# Recognition of a RelE/ParE family toxin by an antibody Fv

The surface this antibody covers runs from the face of a helix, across an exposed aromatic loop, to neighbouring strands that mix basic and hydrophobic side chains. It belongs to a type II toxin-antitoxin system toxin of the RelE/ParE family, from the Parcubacteria group.

Target sequence: MDKIKKFLRKRTQKEKEILLGILGLLEKREFFGLQIKKLRGTSYYRVRHGRFRIIFWYNKNNDFEVEKIEYRKESTYKDL

Starting Fv: VH: QVQLLESGAVLARPGTSVKISCKASGFTDTEYVYHWVKQRPGQGLEWIGGNLTVEDKTMYDPKFQGRVTITADTSTSTVFMELSSLRSEDTAVYYCARVAENTFLYWGQGTLVTVSS VL: DIQMTQSPSSLSASVGDRVTITCKASQDISKPVSWYQQKPEKAPKSLIYYAYLLLDGVPSRFSGSGSGTDYTLTISSLQPEDFATYYCLQLKKTPFTFGGGTKVEIK

Structure prediction before any mutation:
Amino acid sequence: MDKIKKFLRKRTQKEKEILLGILGLLEKREFFGLQIKKLRGTSYYRVRHGRFRIIFWYNKNNDFEVEKIEYRKESTYKDL
Amino acid sequence: QVQLLESGAVLARPGTSVKISCKASGFTDTEYVYHWVKQRPGQGLEWIGGNLTVEDKTMYDPKFQGRVTITADTSTSTVFMELSSLRSEDTAVYYCARVAENTFLYWGQGTLVTVSS
Amino acid sequence: DIQMTQSPSSLSASVGDRVTITCKASQDISKPVSWYQQKPEKAPKSLIYYAYLLLDGVPSRFSGSGSGTDYTLTISSLQPEDFATYYCLQLKKTPFTFGGGTKVEIK
């Protein structure tokens, strides 16, 4: 089972819609409306949306790849 | 706390250039997406372009392509917009904005540029 | 490029009225539309992102809706501090484009 597909299946319909919308923007390289940063010392980028974090990169063939999607459930919401 | 502080108002002659700064303070990261927005007196908002500071990558509205240059200095947390070959229709307030939550969440106070003929 | 047609360009309303402002895109946006409030001599203030998500600190009388090409901002019961100009912005694809604005005035 695709790990990302499994993560999305556990989301509410609203959350799934938002995350899929963001993934579509990243695939088309439309970054300019997203809260995006580069993870220091790596080839990875991170987009933040609410409590969700999408870690992704572009491989040697320039294809979009998602490394993982995380949910920060609580307690302290900070700009990491 | 967090703010975007723009440089002061400018009175310019037609045909000259102006360079406006936007200094970010209180933010934990310097690697973000910034935008510039124009508003002529009594008119609506108009997107000029944006800069993805971590890659120093820029995009412009075609209407401004060739006359506007957006740059960033991450060491000072400052983004710049330079507009050349000034005309009377460039008289406007110029805002910088920073993206968060898939919106322009943080805005500078605006810089009035007046181009006198 | 994506055009955003905002209507009406202005309206007059009384405190307590329900106000609806619309933006129509020239092509499918699929939700990255934001809404802003601007008062005279002030920078715009973000109200709503992703068509319907309300920013923290924005009163619950503001709501957004829409999909595809058609998006709306609604103020359920207009308050004195809501008299301002409102703008939509599409964030689907650069160049980003604002609607023309809607000035909400006291009747």

Numbering is sequential along each chain. Every structure here, and every gain, loss or neutral effect, is a computational estimate rather than a measurement. Each mutant is made from, and compared with, the best design so far, called the working design.

## Around the aromatic loop

The first mutant combines heavy-chain V33K with light-chain K92R, and its predicted affinity is much lower. Heavy-chain V33 rests against target F32, while light-chain K92 lies near the like charge of target K28. The mutant has no reliable modelled pose. Lysine plausibly brings charge into a nonpolar contact and arginine preserves the repulsion, but their effects cannot be separated.

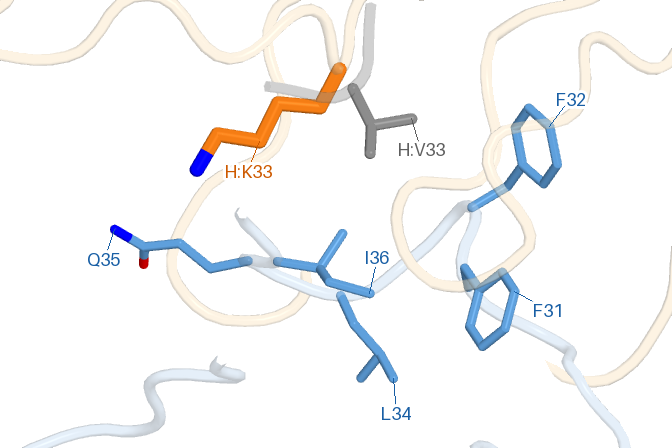
Heavy-chain V33K, overlaid on the earlier pose near target F31, F32 and L34, with the old side chain gray, the new one orange and target residues blue. Here and below, any dashes link polar atoms that lie close in one sampled model; the text follows the consensus of the predictions, so the two can differ.

For heavy-chain Y32F/L52D, the predicted effect is strongly negative. In the working design, heavy-chain Y32 contacts target Q35, and heavy-chain L52 lies against target F31 and F32. No convincing pose emerges. Placing a carboxylate against phenyl rings is a likely cost, though the missing tyrosine hydroxyl could also matter.

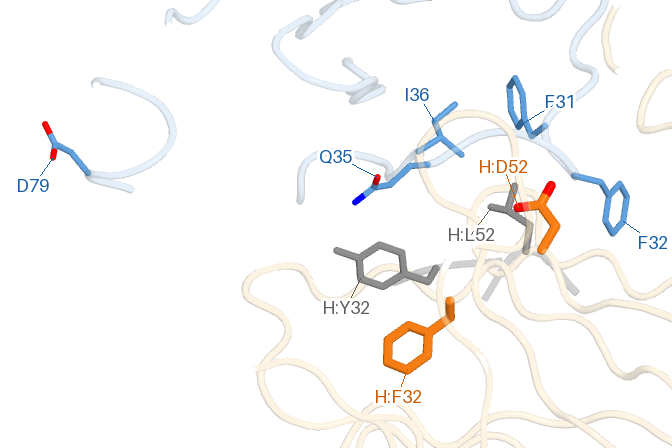
Heavy-chain L52D and Y32F beside target F31, F32, Q35 and I36.

Heavy-chain L52V/V99Y gives a much lower predicted affinity. Both positions face the aromatic loop, with heavy-chain V99 close against target G33 and L34. The placement of the mutant is uncertain. Valine keeps position 52 hydrophobic, whereas tyrosine may be too bulky for position 99.

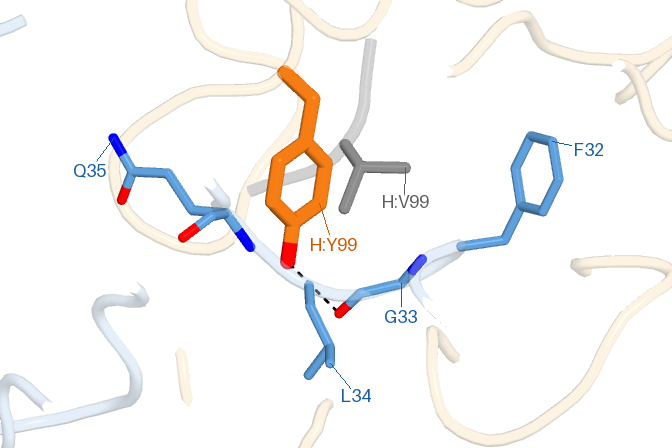
Heavy-chain V99Y next to target F32, G33, L34 and Q35.

## CDR-H3 and the adjoining light chain

With heavy-chain E101D, predicted affinity is higher. The glutamate already hydrogen-bonds to target Q35 through its own backbone and to the backbone of target G50. Aspartate keeps these bonds and adds a backbone-to-backbone bond with Q35, while heavy-chain N102 comes into contact with target L34. The shorter side chain appears to let CDR-H3 settle closer, and the mutation joins the working design.

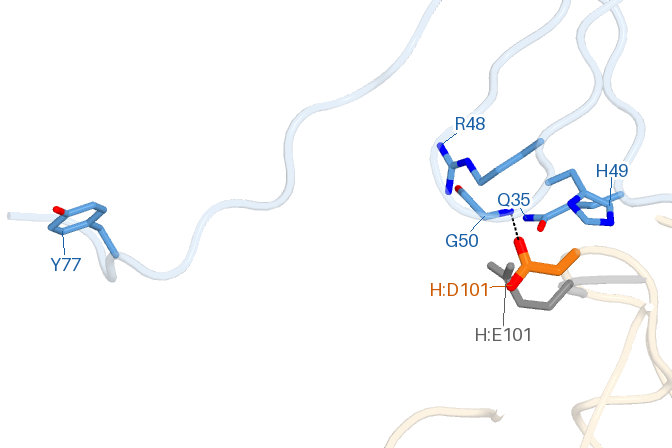
Heavy-chain E101D among target Q35, R48, H49 and G50.

The predicted effect of light-chain Y50Q/F96L is large and negative. Light-chain Y50 in CDR-L2 hydrogen-bonds to the backbone of target E17 and touches target I18 and H49. Light-chain F96 in CDR-L3 covers target F32 and G33. The mutant cannot be placed with confidence, perhaps because it gives up aromatic surface at both sites.

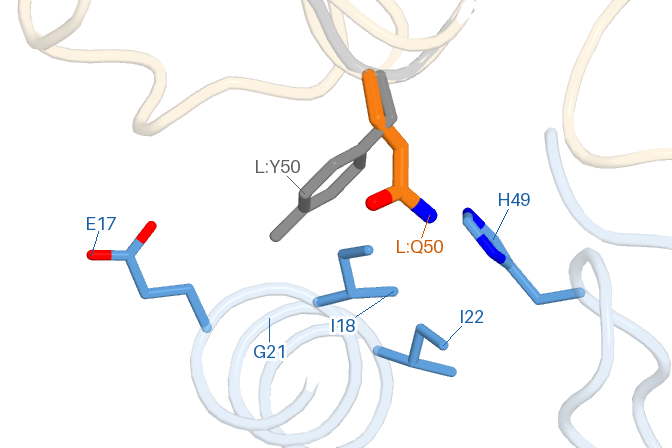
Light-chain Y50Q, overlaid on the earlier pose near target E17, I18 and H49.

## The basic strand and the loop's flanks

Heavy-chain E31D/V54A has a positive predicted effect. Position 31, in CDR-H1, trades a hydrogen bond to the backbone of target K38 for a salt bridge with target R40. The alanine in CDR-H2 gives up valine's contacts with target K38 and Y45.

Nearby, heavy-chain E55 gains a salt bridge with target K38, and heavy-chain Y32 meets target I36 and K37, although some contact with target F32 and H49 is lost. Better charge pairing may outweigh the lost packing. Both mutations are carried forward.

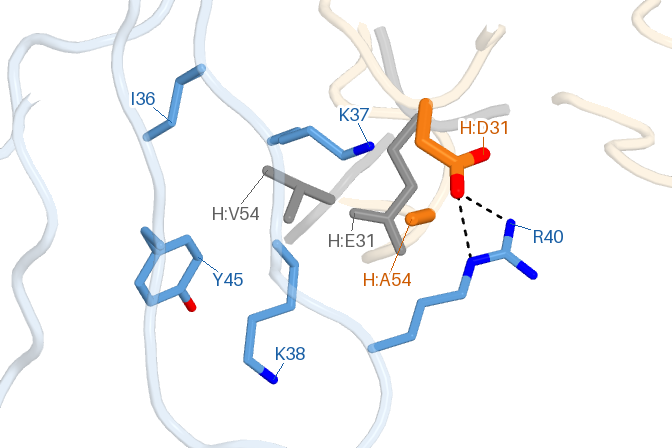
Heavy-chain E31D and V54A along target K37, K38, R40 and Y45.

Pairing heavy-chain N102T with light-chain K92Y leaves predicted affinity about the same. Threonine touches target H49 but loses asparagine's hydrogen bond to the target G33 backbone and its contact with target L34. Tyrosine, replacing a lysine that only grazes the target, lies against target L25 and hydrogen-bonds to target K28. Gains and losses may cancel, and the working design is unchanged.

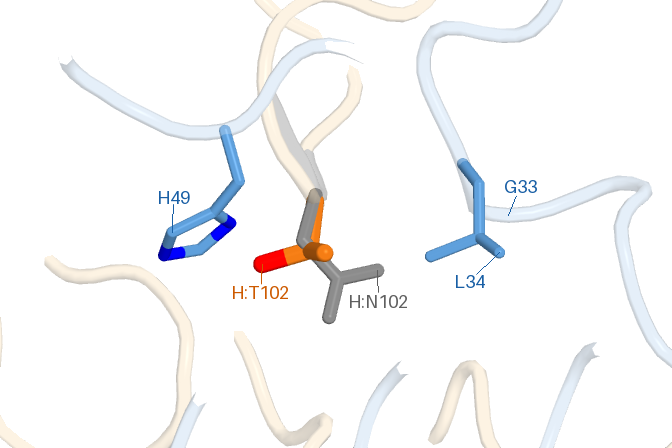
Heavy-chain N102T near target G33, L34 and H49.

In heavy-chain L52K/K57R, the predicted effect is strongly negative. Heavy-chain L52 now sits against target F31 and I36, while heavy-chain K57 only skims target F31 and F32. The mutant yields no dependable pose. Together with the earlier aspartate mutant, this suggests that position 52 suits neither sign of charge, although each came with a second mutation.

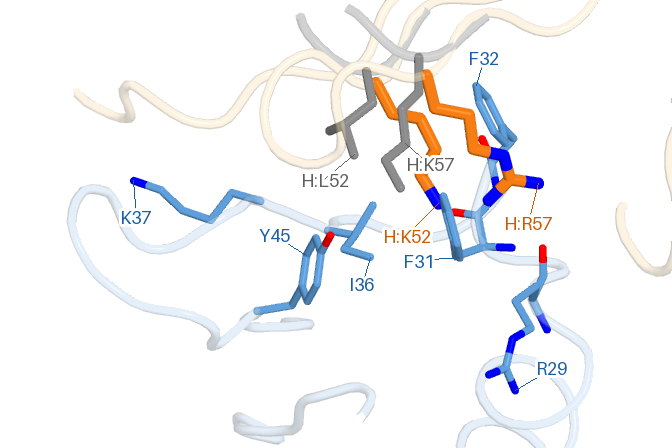
Heavy-chain L52K and K57R, overlaid on the earlier pose near target F31, F32 and I36.

Combining heavy-chain G50F with light-chain F96L makes predicted affinity much lower. Both positions border target F32, the glycine only marginally, and the pose becomes uncertain. A new ring may crowd the loop while leucine covers it less well. F96L has now appeared in two sharply poorer mutants, but never alone.

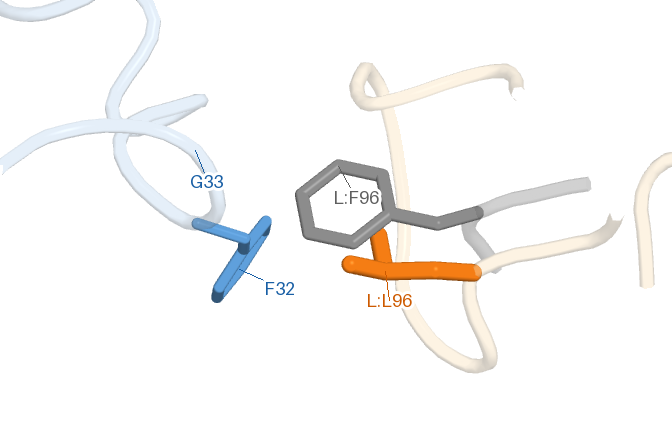
Light-chain F96L beside target F32 and G33.

## Nonpolar surfaces of the strands, helix and loop

Heavy-chain L52V/E55F with light-chain P32F gives a higher predicted affinity. Heavy-chain E55 had a salt bridge with target K38 and a hydrogen bond to target Y45. Phenylalanine instead nestles among target F31, I36, Y45, F56 and Y58. On the light chain, where P32 made no lasting contact, the new ring covers G21, I22 and L25 of the target helix. Heavy-chain V52 touches target F31 and F32.

Heavy-chain Y32 loses its contacts, while heavy-chain D31 and A54 reach target K37. Burial of nonpolar surface probably drives the gain, though no single mutation can be credited, and all three are retained. Valine is evidently acceptable at position 52 in this setting, which points to V99Y as the likelier burden in the earlier pair.

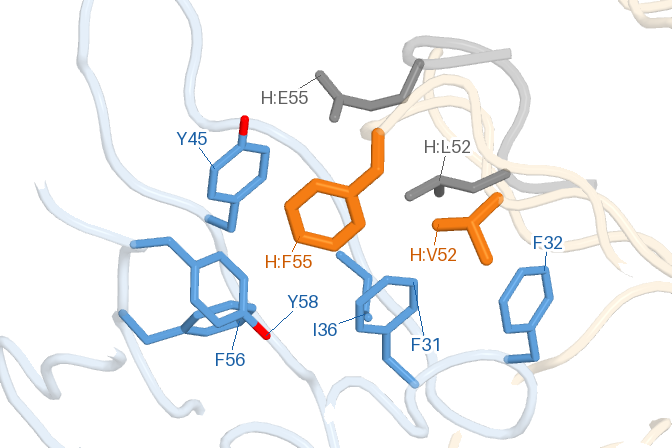
Heavy-chain E55F and L52V, with the earlier binder overlaid on the new pose, among target F31, F32, I36, Y45, F56 and Y58.

Predicted affinity for heavy-chain V99I with light-chain K93Y/F96S is lower. Isoleucine keeps valine's contacts with target L34 and Q35 and adds target G33. Tyrosine only brushes target E30, which lysine lay against, and serine loses the hold on target F32 and G33. Heavy-chain K57 and light-chain L91 pick up contacts with those two residues, but apparently do not compensate.

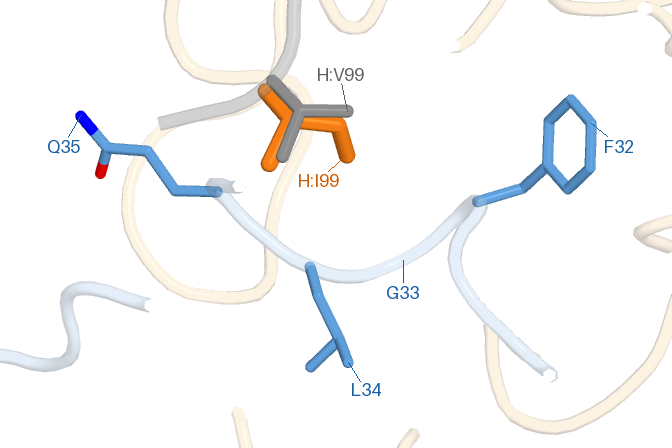
Heavy-chain V99I against target G33, L34 and Q35.

Heavy-chain T58F has a neutral predicted effect. Both the old and new residues in this CDR-H2 position make only glancing contact with target F32. A hydrophobic ring seems to offer little where it cannot be buried, and threonine stays.

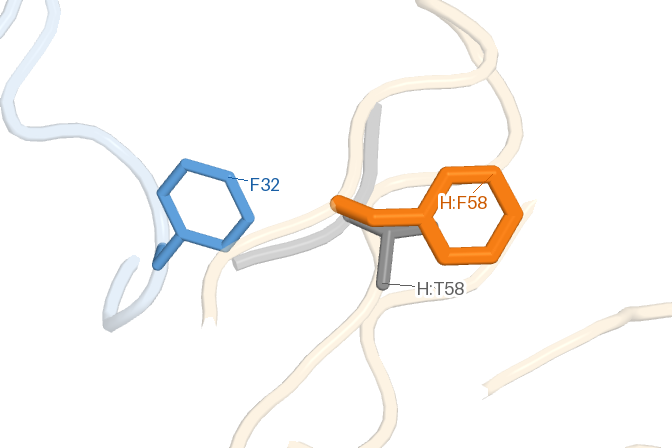
Heavy-chain T58F near target F32.

## Polar contacts and the helix face

With heavy-chain D101Y and light-chain F32S/L53D, predicted affinity is much lower. Tyrosine touches target G50 but loses aspartate's hydrogen bonds to target Q35 and G50. Serine leaves the helix patch largely uncovered, and heavy-chain N102 loses its bond to target G33. A new salt bridge from light-chain D53 to target K14 appears too little to offset these losses.

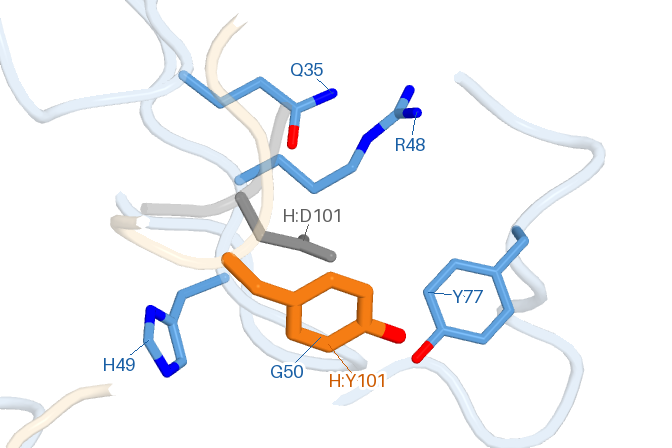
Heavy-chain D101Y among target Q35, R48, H49 and G50.

The predicted effect of light-chain Y50I/K92L is negative. Isoleucine still contacts target I18, but leucine only grazes target L25, against which lysine rested. Further away, heavy-chain N102 loses its bond to target G33, heavy-chain V99 parts from target Q35, and light-chain K31 loses packing against target E17. The pattern suggests a small shift of the whole Fv.

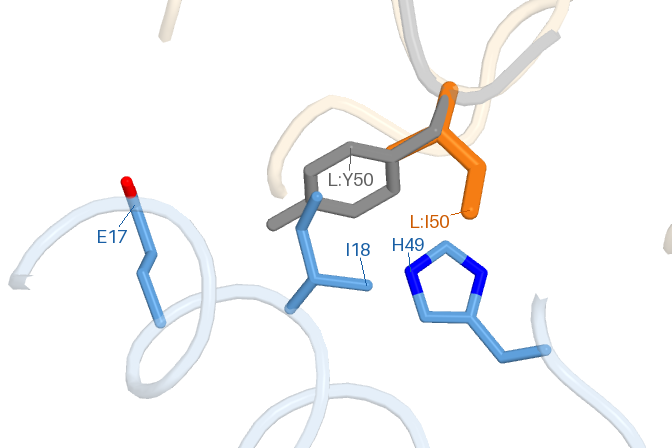
Light-chain Y50I near target E17, I18 and H49.

Heavy-chain D101N leaves predicted affinity essentially unchanged. Asparagine preserves the hydrogen bonds to target Q35 and G50, though not the contact with target H49. Size and hydrogen bonding therefore seem to matter more here than charge. The working design keeps aspartate.

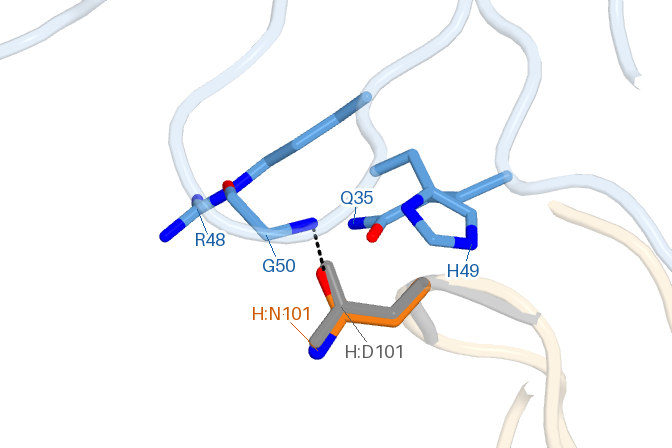
Heavy-chain D101N beside target Q35, H49 and G50.

For heavy-chain D29N, the predicted effect is neutral. The salt bridge with target K37 becomes a hydrogen bond, the asparagine gains a backbone bond and packing with target L80, and heavy-chain D101 pairs with target R48. The exchange appears even, and the mutation is not retained.

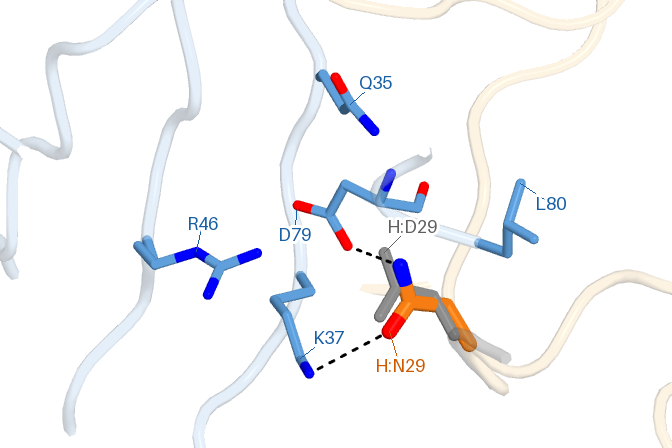
Heavy-chain D29N near target K37, D79 and L80.

## The assembled interface

The best design carries heavy-chain E31D/L52V/V54A/E55F/E101D and light-chain P32F. Its predicted affinity is much higher than that of the starting Fv, and its interface is modelled with confidence.

Final Fv: VH: QVQLLESGAVLARPGTSVKISCKASGFTDTDYVYHWVKQRPGQGLEWIGGNVTAFDKTMYDPKFQGRVTITADTSTSTVFMELSSLRSEDTAVYYCARVADNTFLYWGQGTLVTVSS VL: DIQMTQSPSSLSASVGDRVTITCKASQDISKFVSWYQQKPEKAPKSLIYYAYLLLDGVPSRFSGSGSGTDYTLTISSLQPEDFATYYCLQLKKTPFTFGGGTKVEIK

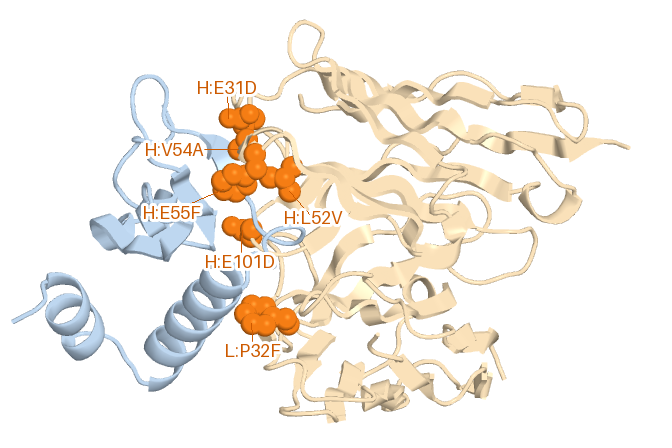
The final complex, with the target pale blue, the binder pale orange and side chains that differ from the start shown as orange spheres.

## What this target wants from a binder

The predictions favor a largely nonpolar enclosure for target F31 and F32, built from heavy-chain V33, H35, V52 and M59 and light-chain F96. On either side, they favor aromatic rings at heavy-chain 55, facing the strands, and light-chain 32, facing the helix, although these were introduced together. Light-chain 50 also fares best as tyrosine among the combinations tried.

In CDR-H3, the predictions favor a compact hydrophobic residue at heavy-chain 99 and a short polar one, aspartate or asparagine, at 101, where hydrogen bonds reach target Q35 and G50. Along the basic strand, short polar residues suit heavy-chain 29 and 31, and alanine is accommodated at 54.

The changes to avoid, inferred from combined mutations, are charge at heavy-chain 33 or 52, large rings at heavy-chain 50, 99 or 101, and loss of the light-chain aromatics at 32, 50 and 96.